Binder replacements against a SnoaL-like protein

The target is a SnoaL-like domain-containing protein from Cytophagales. Its site is one face of a helix and a nearby loop.

Target sequence: MKNILAIVFFSALIGCSSNSQNERTSNESSIRAVLDKQVVAWNDANINEFMKGYWKSDSILFIGSKITSGWDSTLVRYKRSYPDKAAMGKLRFEILRMDFTSSEACLVTGRYFLTREKDNPSGIFTLLFMRKNGQWVIVYDHTS

Starting binder: MKMTIKELAKKLRALKKEGGVSLDAIREIVKAHFPQFGDDSKALQDAVEEIFLALKNGDDDDDEIIAILEKLAKQ

A model of the two together, with the target as the first chain:
């Protein structure tokens, strides 16, 4: 008799904790889904679709050997750097960590790997993801 | 109303002064002049991207944009 009442009370507290964990897991899954869609788009040689992972704004920053500002300039930079399927190769990401700085912002650190006939380039990226109108998008990309 | 290629190049260059250089703005202007190209046309996409770069490079001369548009017209 007494043990049943304690279980019911515990279940209510567990329910509240599960909702907070579900929100964190959902945000991580949404960010991973953005990156997974980018990998699919790249491997279909579809740079326009790949670019949908980025916030469509003049304010995004893309940093590699040069600094490029804005969604349109970033799209054109990708198309000029990767003019065909051979240059694009096959992409894979390895996510190393995800650091939520708020409920609306996440730093993602990872590695990219390209498999191409000529070579196998790889590097490290740091991405700032932000939630914009309910969707997680990349607003800052530093890739080496 | 149809513009000449020279008039079209001037209209495109005007985007630079308006602070509105974007792929979408360029595409809408070029597509209106070359309605034979569908939205998925590689020739149209390449021309739009080349015009974008020409406008971003700071040259105030229409000659590069005219050459891109003349190339597109021959596709």
């Amino acid at each position: 008799m007494k043990n049943i009442l304690a279980i019911v009370f515990f279940s209510a507290l567990i329910g509240c904790s599960s909702n907070s964990q579900n929100e964190r897991t959902s945000n991580e899954s949404s960010i991973r889904a953005v990156l997974d869609k980018q990998v699919v788009a790249w491997n279909d040689a579809n740079i326009n679709e790949f670019m949908k992972g980025y916030w469509k704004s003049d304010s995004i920053l893309f940093i590699g050997s040069k600094i490029t500002s804005g969604w349109d300039s970033t799209l054109v930079r990708y198309k000029r750097s990767y003019p065909d399927k051979a240059a694009m190769g096959k992409l894979r990401f390895e996510i190393l960590r995800m650091d939520f700085t708020s409920s609306e912002a996440c730093l993602v650190t990872g590695r990219y790997f390209l498999t191409r006939e000529k070579d196998n380039p790889s590097g490290i990226f740091t991405l700032l993801f932000m939630r914009k109108n309910g969707q997680w998008v990349i607003v800052y990309d530093h890739t080496s | 109303m149809k513009m000449t290629i020279k008039e079209l190049a001037k209209k495109l260059r005007a985007l630079k002064k308006e602070g509105g250089v974007s792929l979408d703005a360029i595409r809408e202007i070029v597509k209106a002049h070359f309605p034979q190209f569908g939205d998925d046309s590689k020739a149209l996409q390449d021309a739009v991207e080349e015009i974008f770069l020409a406008l971003k490079n700071g040259d105030d001369d229409d000659d590069e944009i005219i050459a891109i548009l003349e190339k597109l017209a021959k596709q």

Structures and changes in binding all come from computation, with nothing measured at the bench.

Initially, the binder's second helix sets Leu23 against target Asp72, Leu75 and Val76, and pairs Asp24 with target Lys56. Its third helix presents Glu49, Phe52 and Leu53 along the target helix. Each candidate carries replacements in the binder and is compared with the reference, the best design so far.

What happens with glutamine in place of Asp24, serine in place of Gln45 and leucine in place of the binder's Lys56? Predicted affinity falls, and no reliable complex emerges. Positions 45 and 56, in the third helix, only graze the target, so losing Asp24's salt bridge to target Lys56 is a plausible but unisolated cause.

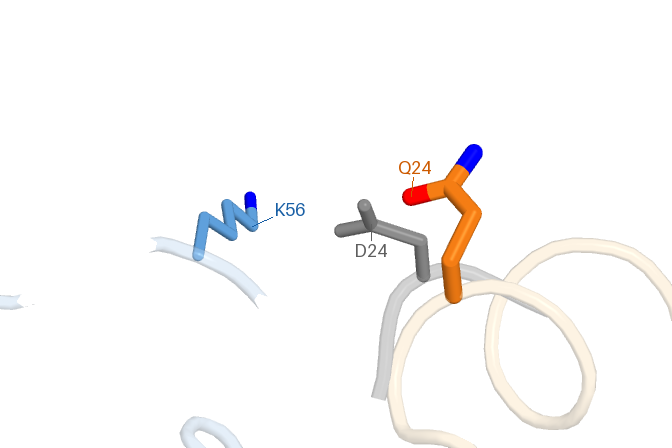
Glutamine in place of Asp24 near target Lys56, with old side chains gray, new ones orange and target residues blue. Each close-up shows one of several predicted models, with close polar atoms joined by dashes; the description keeps to bonds found in a majority of the models.

How do asparagine in place of Asp24, arginine in place of Phe52 and methionine in place of the binder's Lys56 fare? The calculation disfavors them and leaves the pose uncertain. Asp24's charge is gone, as is the ring that lay against target Asp72, Ser73 and Val76. Either loss could matter.

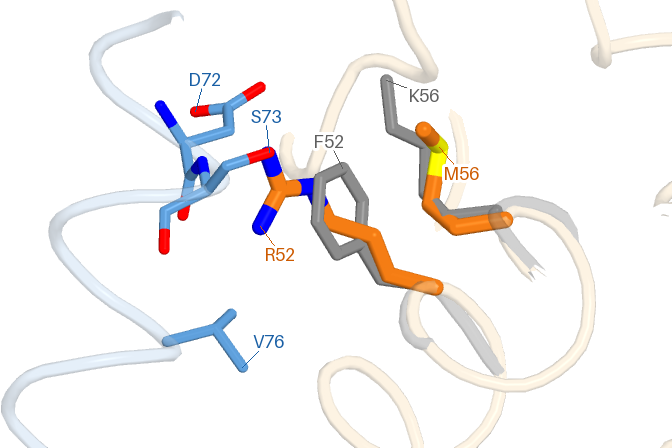
Arg52 and Met56 overlaid on the reference pose, with target Asp72, Ser73 and Val76.

What about serine in place of Gln45, leucine in place of Phe52 and valine in place of the binder's Lys56? This is a poorer predicted binder, with no dependable pose. Leucine is hydrophobic but may cover less of the target helix than the ring does.

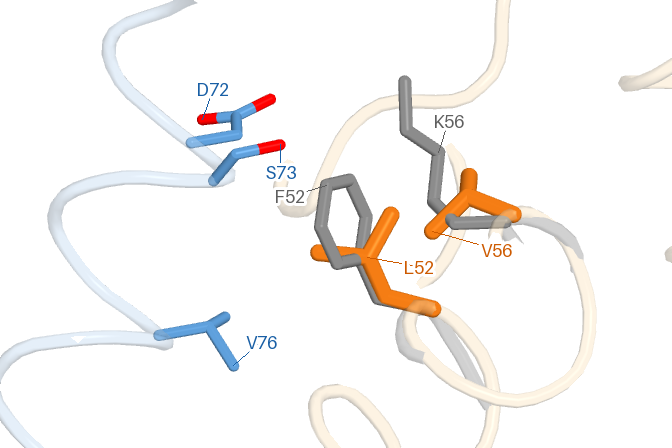
Leu52 and Val56 overlaid on the reference pose, with target Asp72, Ser73 and Val76.

What follows from serine in place of loop residue Thr4, glutamine in place of third-helix Glu50 and tyrosine in place of Phe52? Predicted affinity falls, and the binder cannot be placed reliably. Only Phe52 had steady target contacts, but the three effects cannot be separated.

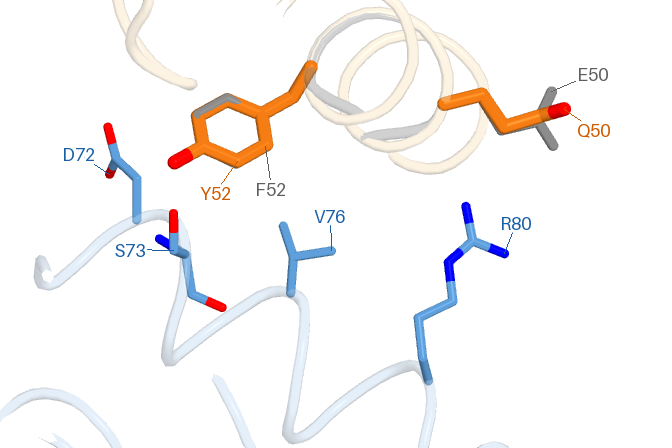
Tyr52 and Gln50 overlaid on the reference pose, with target Asp72, Ser73, Val76 and Arg80.

What does aspartate in place of Glu49 do? It is predicted to boost binding, and this candidate becomes the reference. The shorter acid keeps the contact with target Val76 and the salt bridge to target Lys79, though it stops packing against that lysine. These contacts do not explain the gain.

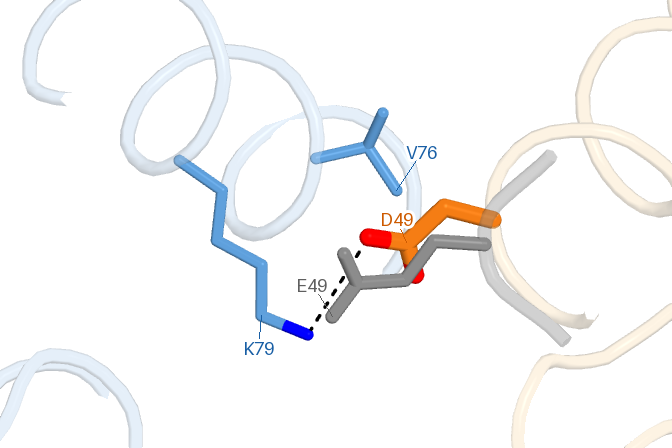
Aspartate in place of Glu49, with target Val76 and Lys79.

How do serine in place of Met1, glutamate in place of Gln45 and proline in place of Asp61 compare? Predicted affinity rises, and all three carry forward. Positions 1 and 61, in a loop and the fourth helix, stay off the target. Glu45, like glutamine, only brushes target Lys79, although its charge may add attraction.

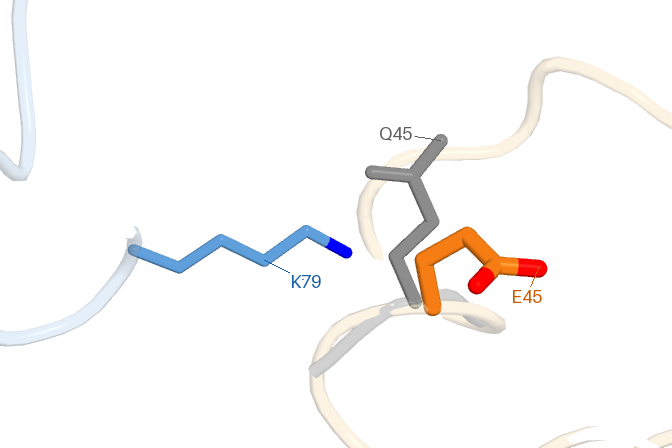
Glutamate in place of Gln45, with target Lys79.

What comes of tyrosine in place of Glu45, leucine in place of Phe52 and tyrosine in place of Leu53? The candidate is a far poorer predicted binder, without a trustworthy pose. It loses an acid near target Lys79 and reshapes two side chains resting on target Val76, perhaps spoiling the fit.

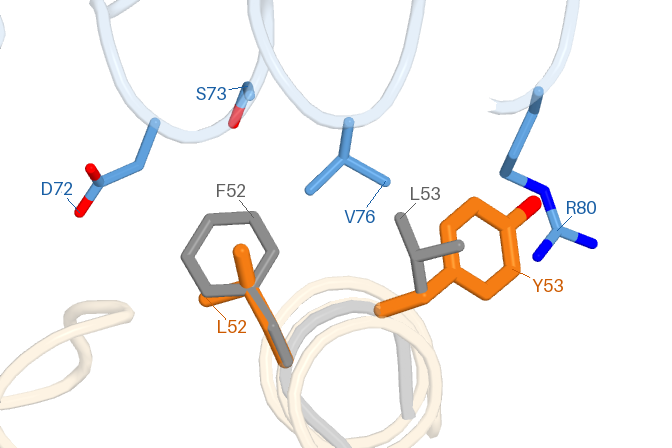
Tyr53 and Leu52 overlaid on the reference pose, with target Asp72, Ser73, Val76 and Arg80.

What about phenylalanine in place of Leu23, asparagine in place of Asp49 and proline in place of Leu53? The calculation strongly disfavors them and settles on no clear pose. Phenylalanine may crowd leucine's spot, asparagine cannot form the salt bridge to target Lys79, and proline tends to disrupt helices.

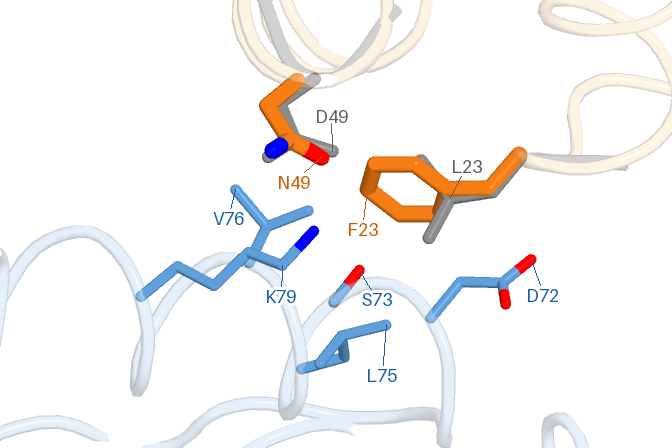
Phe23 and Asn49 overlaid on the reference pose, with target Asp72, Ser73, Leu75, Val76 and Lys79.

What happens with methionine in place of Asp49 and aspartate in place of Glu50? Predicted affinity rises, giving a new reference. Met49 gives up the salt bridge but lies across target Val76, Lys79 and Arg80, whose long side chains offer nonpolar surface. Position 50, previously without steady contact, forms a salt bridge to that arginine, while binder Leu53 stops touching it. Either replacement could supply the gain.

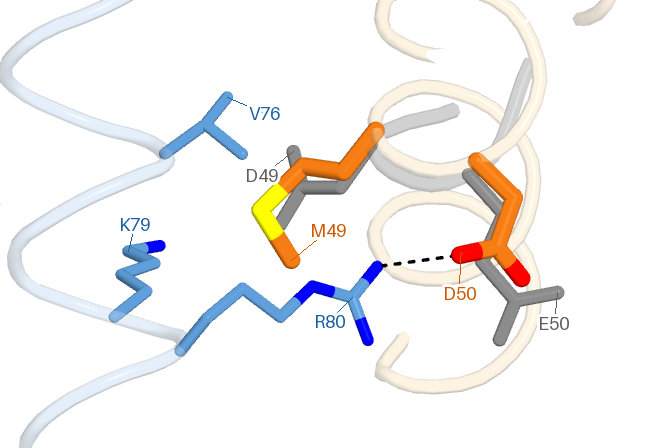
Met49 and Asp50, with target Val76, Lys79 and Arg80.

How do tyrosine in place of Phe52, glutamate in place of Leu53 and aspartate in place of the binder's Lys56 fare? Predicted affinity is about unchanged, so the reference stays. Tyr52 keeps the ring's packing and adds a hydrogen bond to target Ser73, which position 56 stops grazing. Glu53 still rests on target Val76 and gains a salt bridge to target Arg80. New bonds evidently need not bring a net gain.

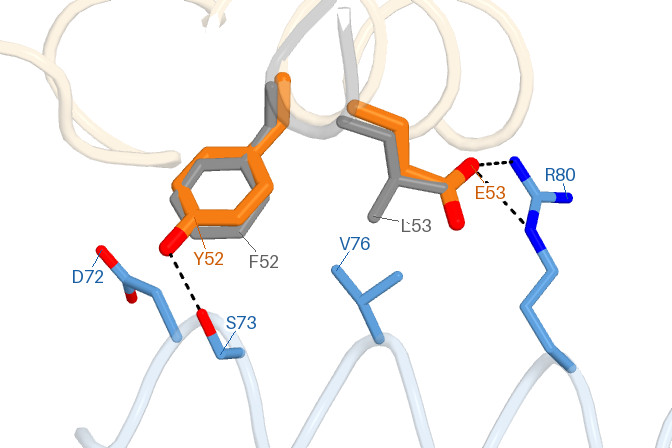
Tyr52 and Glu53, with target Asp72, Ser73, Val76 and Arg80.

What about glutamine in place of Arg27, glycine in place of Asp46 and glutamate in place of Leu53? The calculation favors this set, which becomes the reference. Glu53 again adds a bridge to target Arg80, and binder Glu45 now packs and pairs with target Lys79. Position 27, in the second helix, stays off the target, while position 46, in the third, loses a faint touch on target Arg80. The bridges may explain the gain, but no replacement earns sole credit.

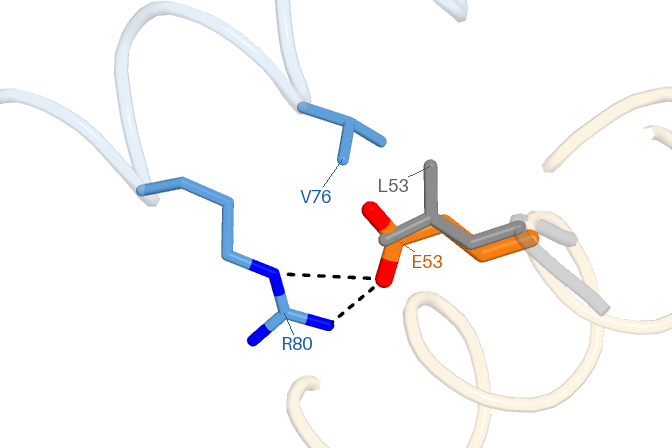
Glutamate in place of Leu53, with target Val76 and Arg80.

What does lysine in place of Leu23 do? Predicted affinity falls steeply, and no reliable pose remains. Leucine packs against target Asp72, Leu75 and Val76, with a backbone hydrogen bond to the aspartate. A charged side chain probably suits this largely nonpolar patch badly.

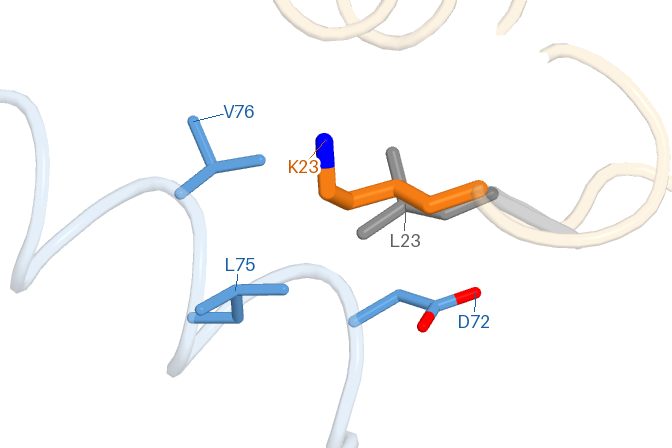
Lysine in place of Leu23, with target Asp72, Leu75 and Val76.

How does leucine in place of Phe52 fare alone? It is predicted to diminish binding. Leucine retains the contact with target Asp72 but loses Ser73 and Val76, suggesting that a broad ring is needed to span all three.

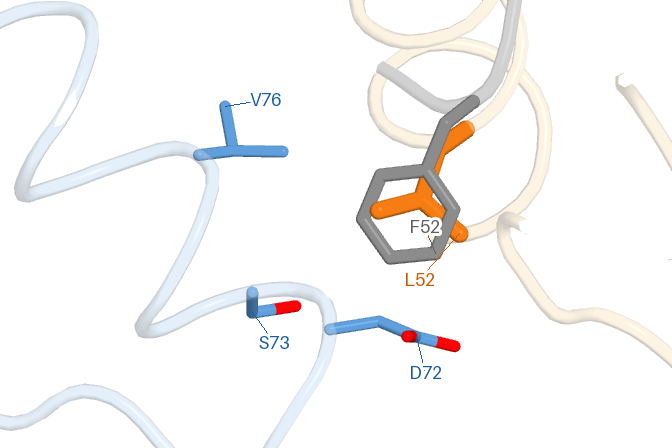
Leucine in place of Phe52, with target Asp72, Ser73 and Val76.

What follows from glutamine in place of Ser22, alanine in place of Leu23 and arginine in place of Glu53? This is a much poorer predicted binder, with an uncertain pose. Loop residue Ser22 only skims target Asp72. Likelier causes are alanine's small reach over the nonpolar patch and a positive charge facing target Arg80.

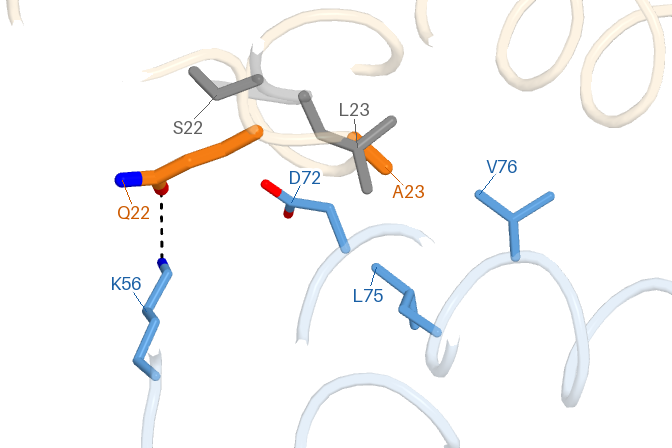
Ala23 and Gln22, with target Lys56, Asp72, Leu75 and Val76.

What happens with lysine in place of Glu45? Predicted affinity falls sharply. The packing and salt bridge with target Lys79 both vanish, and the two lysines probably repel.

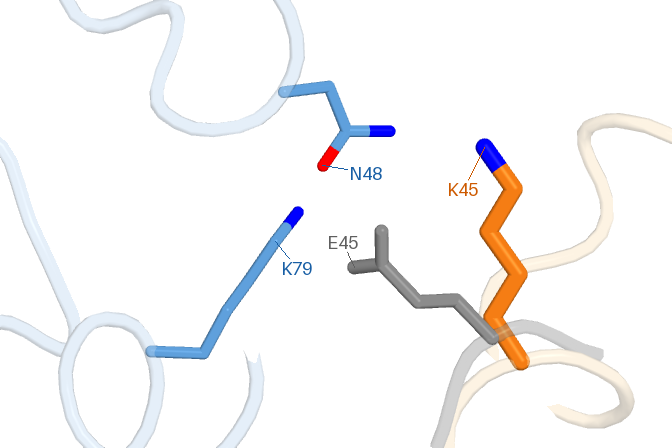
Lysine in place of Glu45, with target Asn48 and Lys79.

And what of glutamine in place of Glu45? The calculation disfavors it, though less than lysine. Glutamine has a similar shape but no charge, and only brushes target Lys79. The series suggests that negative charge is what helps here.

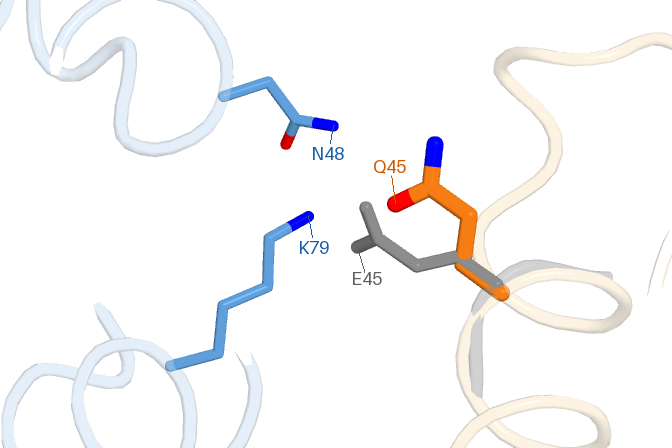
Glutamine in place of Glu45, with target Asn48 and Lys79.

How do glutamate in place of Asp50, tyrosine in place of Phe52 and leucine in place of Glu53 compare? They are predicted to diminish binding greatly. Tyr52 keeps the ring's packing and hydrogen-bonds to target Ser73, and Leu53 touches target Val76 and Arg80. However, both salt bridges to that arginine disappear, along with binder Met49's packing on it, which probably outweighs the additions.

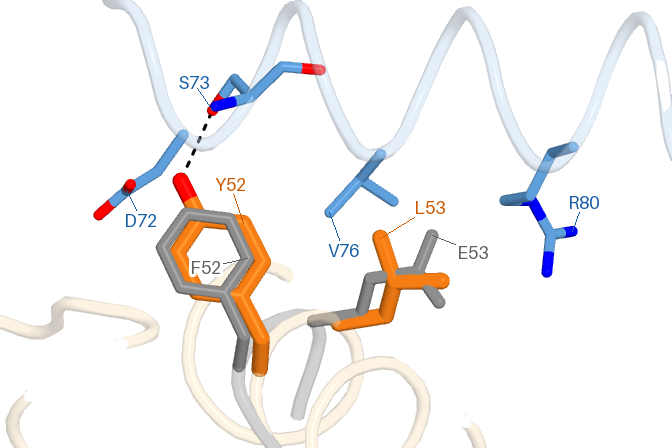
Tyr52 and Leu53, with target Asp72, Ser73, Val76 and Arg80.

The best design overall is the reference that gained Gln27, Gly46 and Glu53, and it also carries Ser1, Glu45, Met49, Asp50 and Pro61. It is a far better predicted binder than the start, with a confidently modelled interface.

Final binder: SKMTIKELAKKLRALKKEGGVSLDAIQEIVKAHFPQFGDDSKALEGAVMDIFEALKNGDDPDDEIIAILEKLAKQ

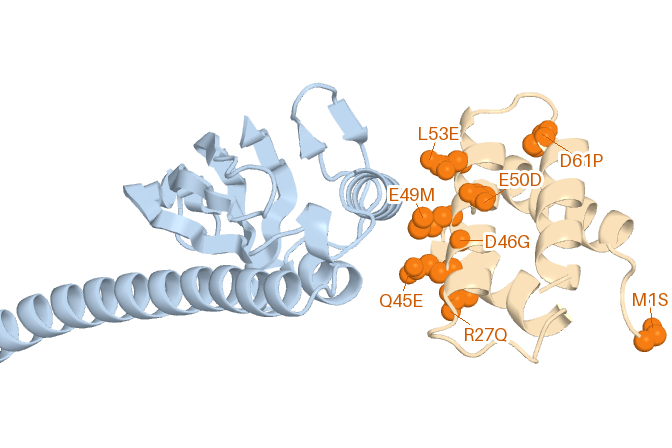
The final complex, with the target pale blue, the binder pale orange and side chains that differ from the start as orange spheres.

The predictions favor nonpolar packing around target Val76, flanked by acids. On the binder, that means leucine at 23 against target Asp72, Leu75 and Val76, and an aromatic ring at 52. Phenylalanine is retained there, and tyrosine shows no clear advantage. Glutamate at 45 pairs with target Lys79. Methionine at 49 and acids at 50 and 53 surround target Arg80, although these were only introduced alongside other replacements. Asp24 pairs with target Lys56 but was never replaced alone.

The clearest things to avoid are lysine at 23, leucine at 52, and lysine or glutamine at 45. The predictions also argue against giving up both salt bridges to target Arg80.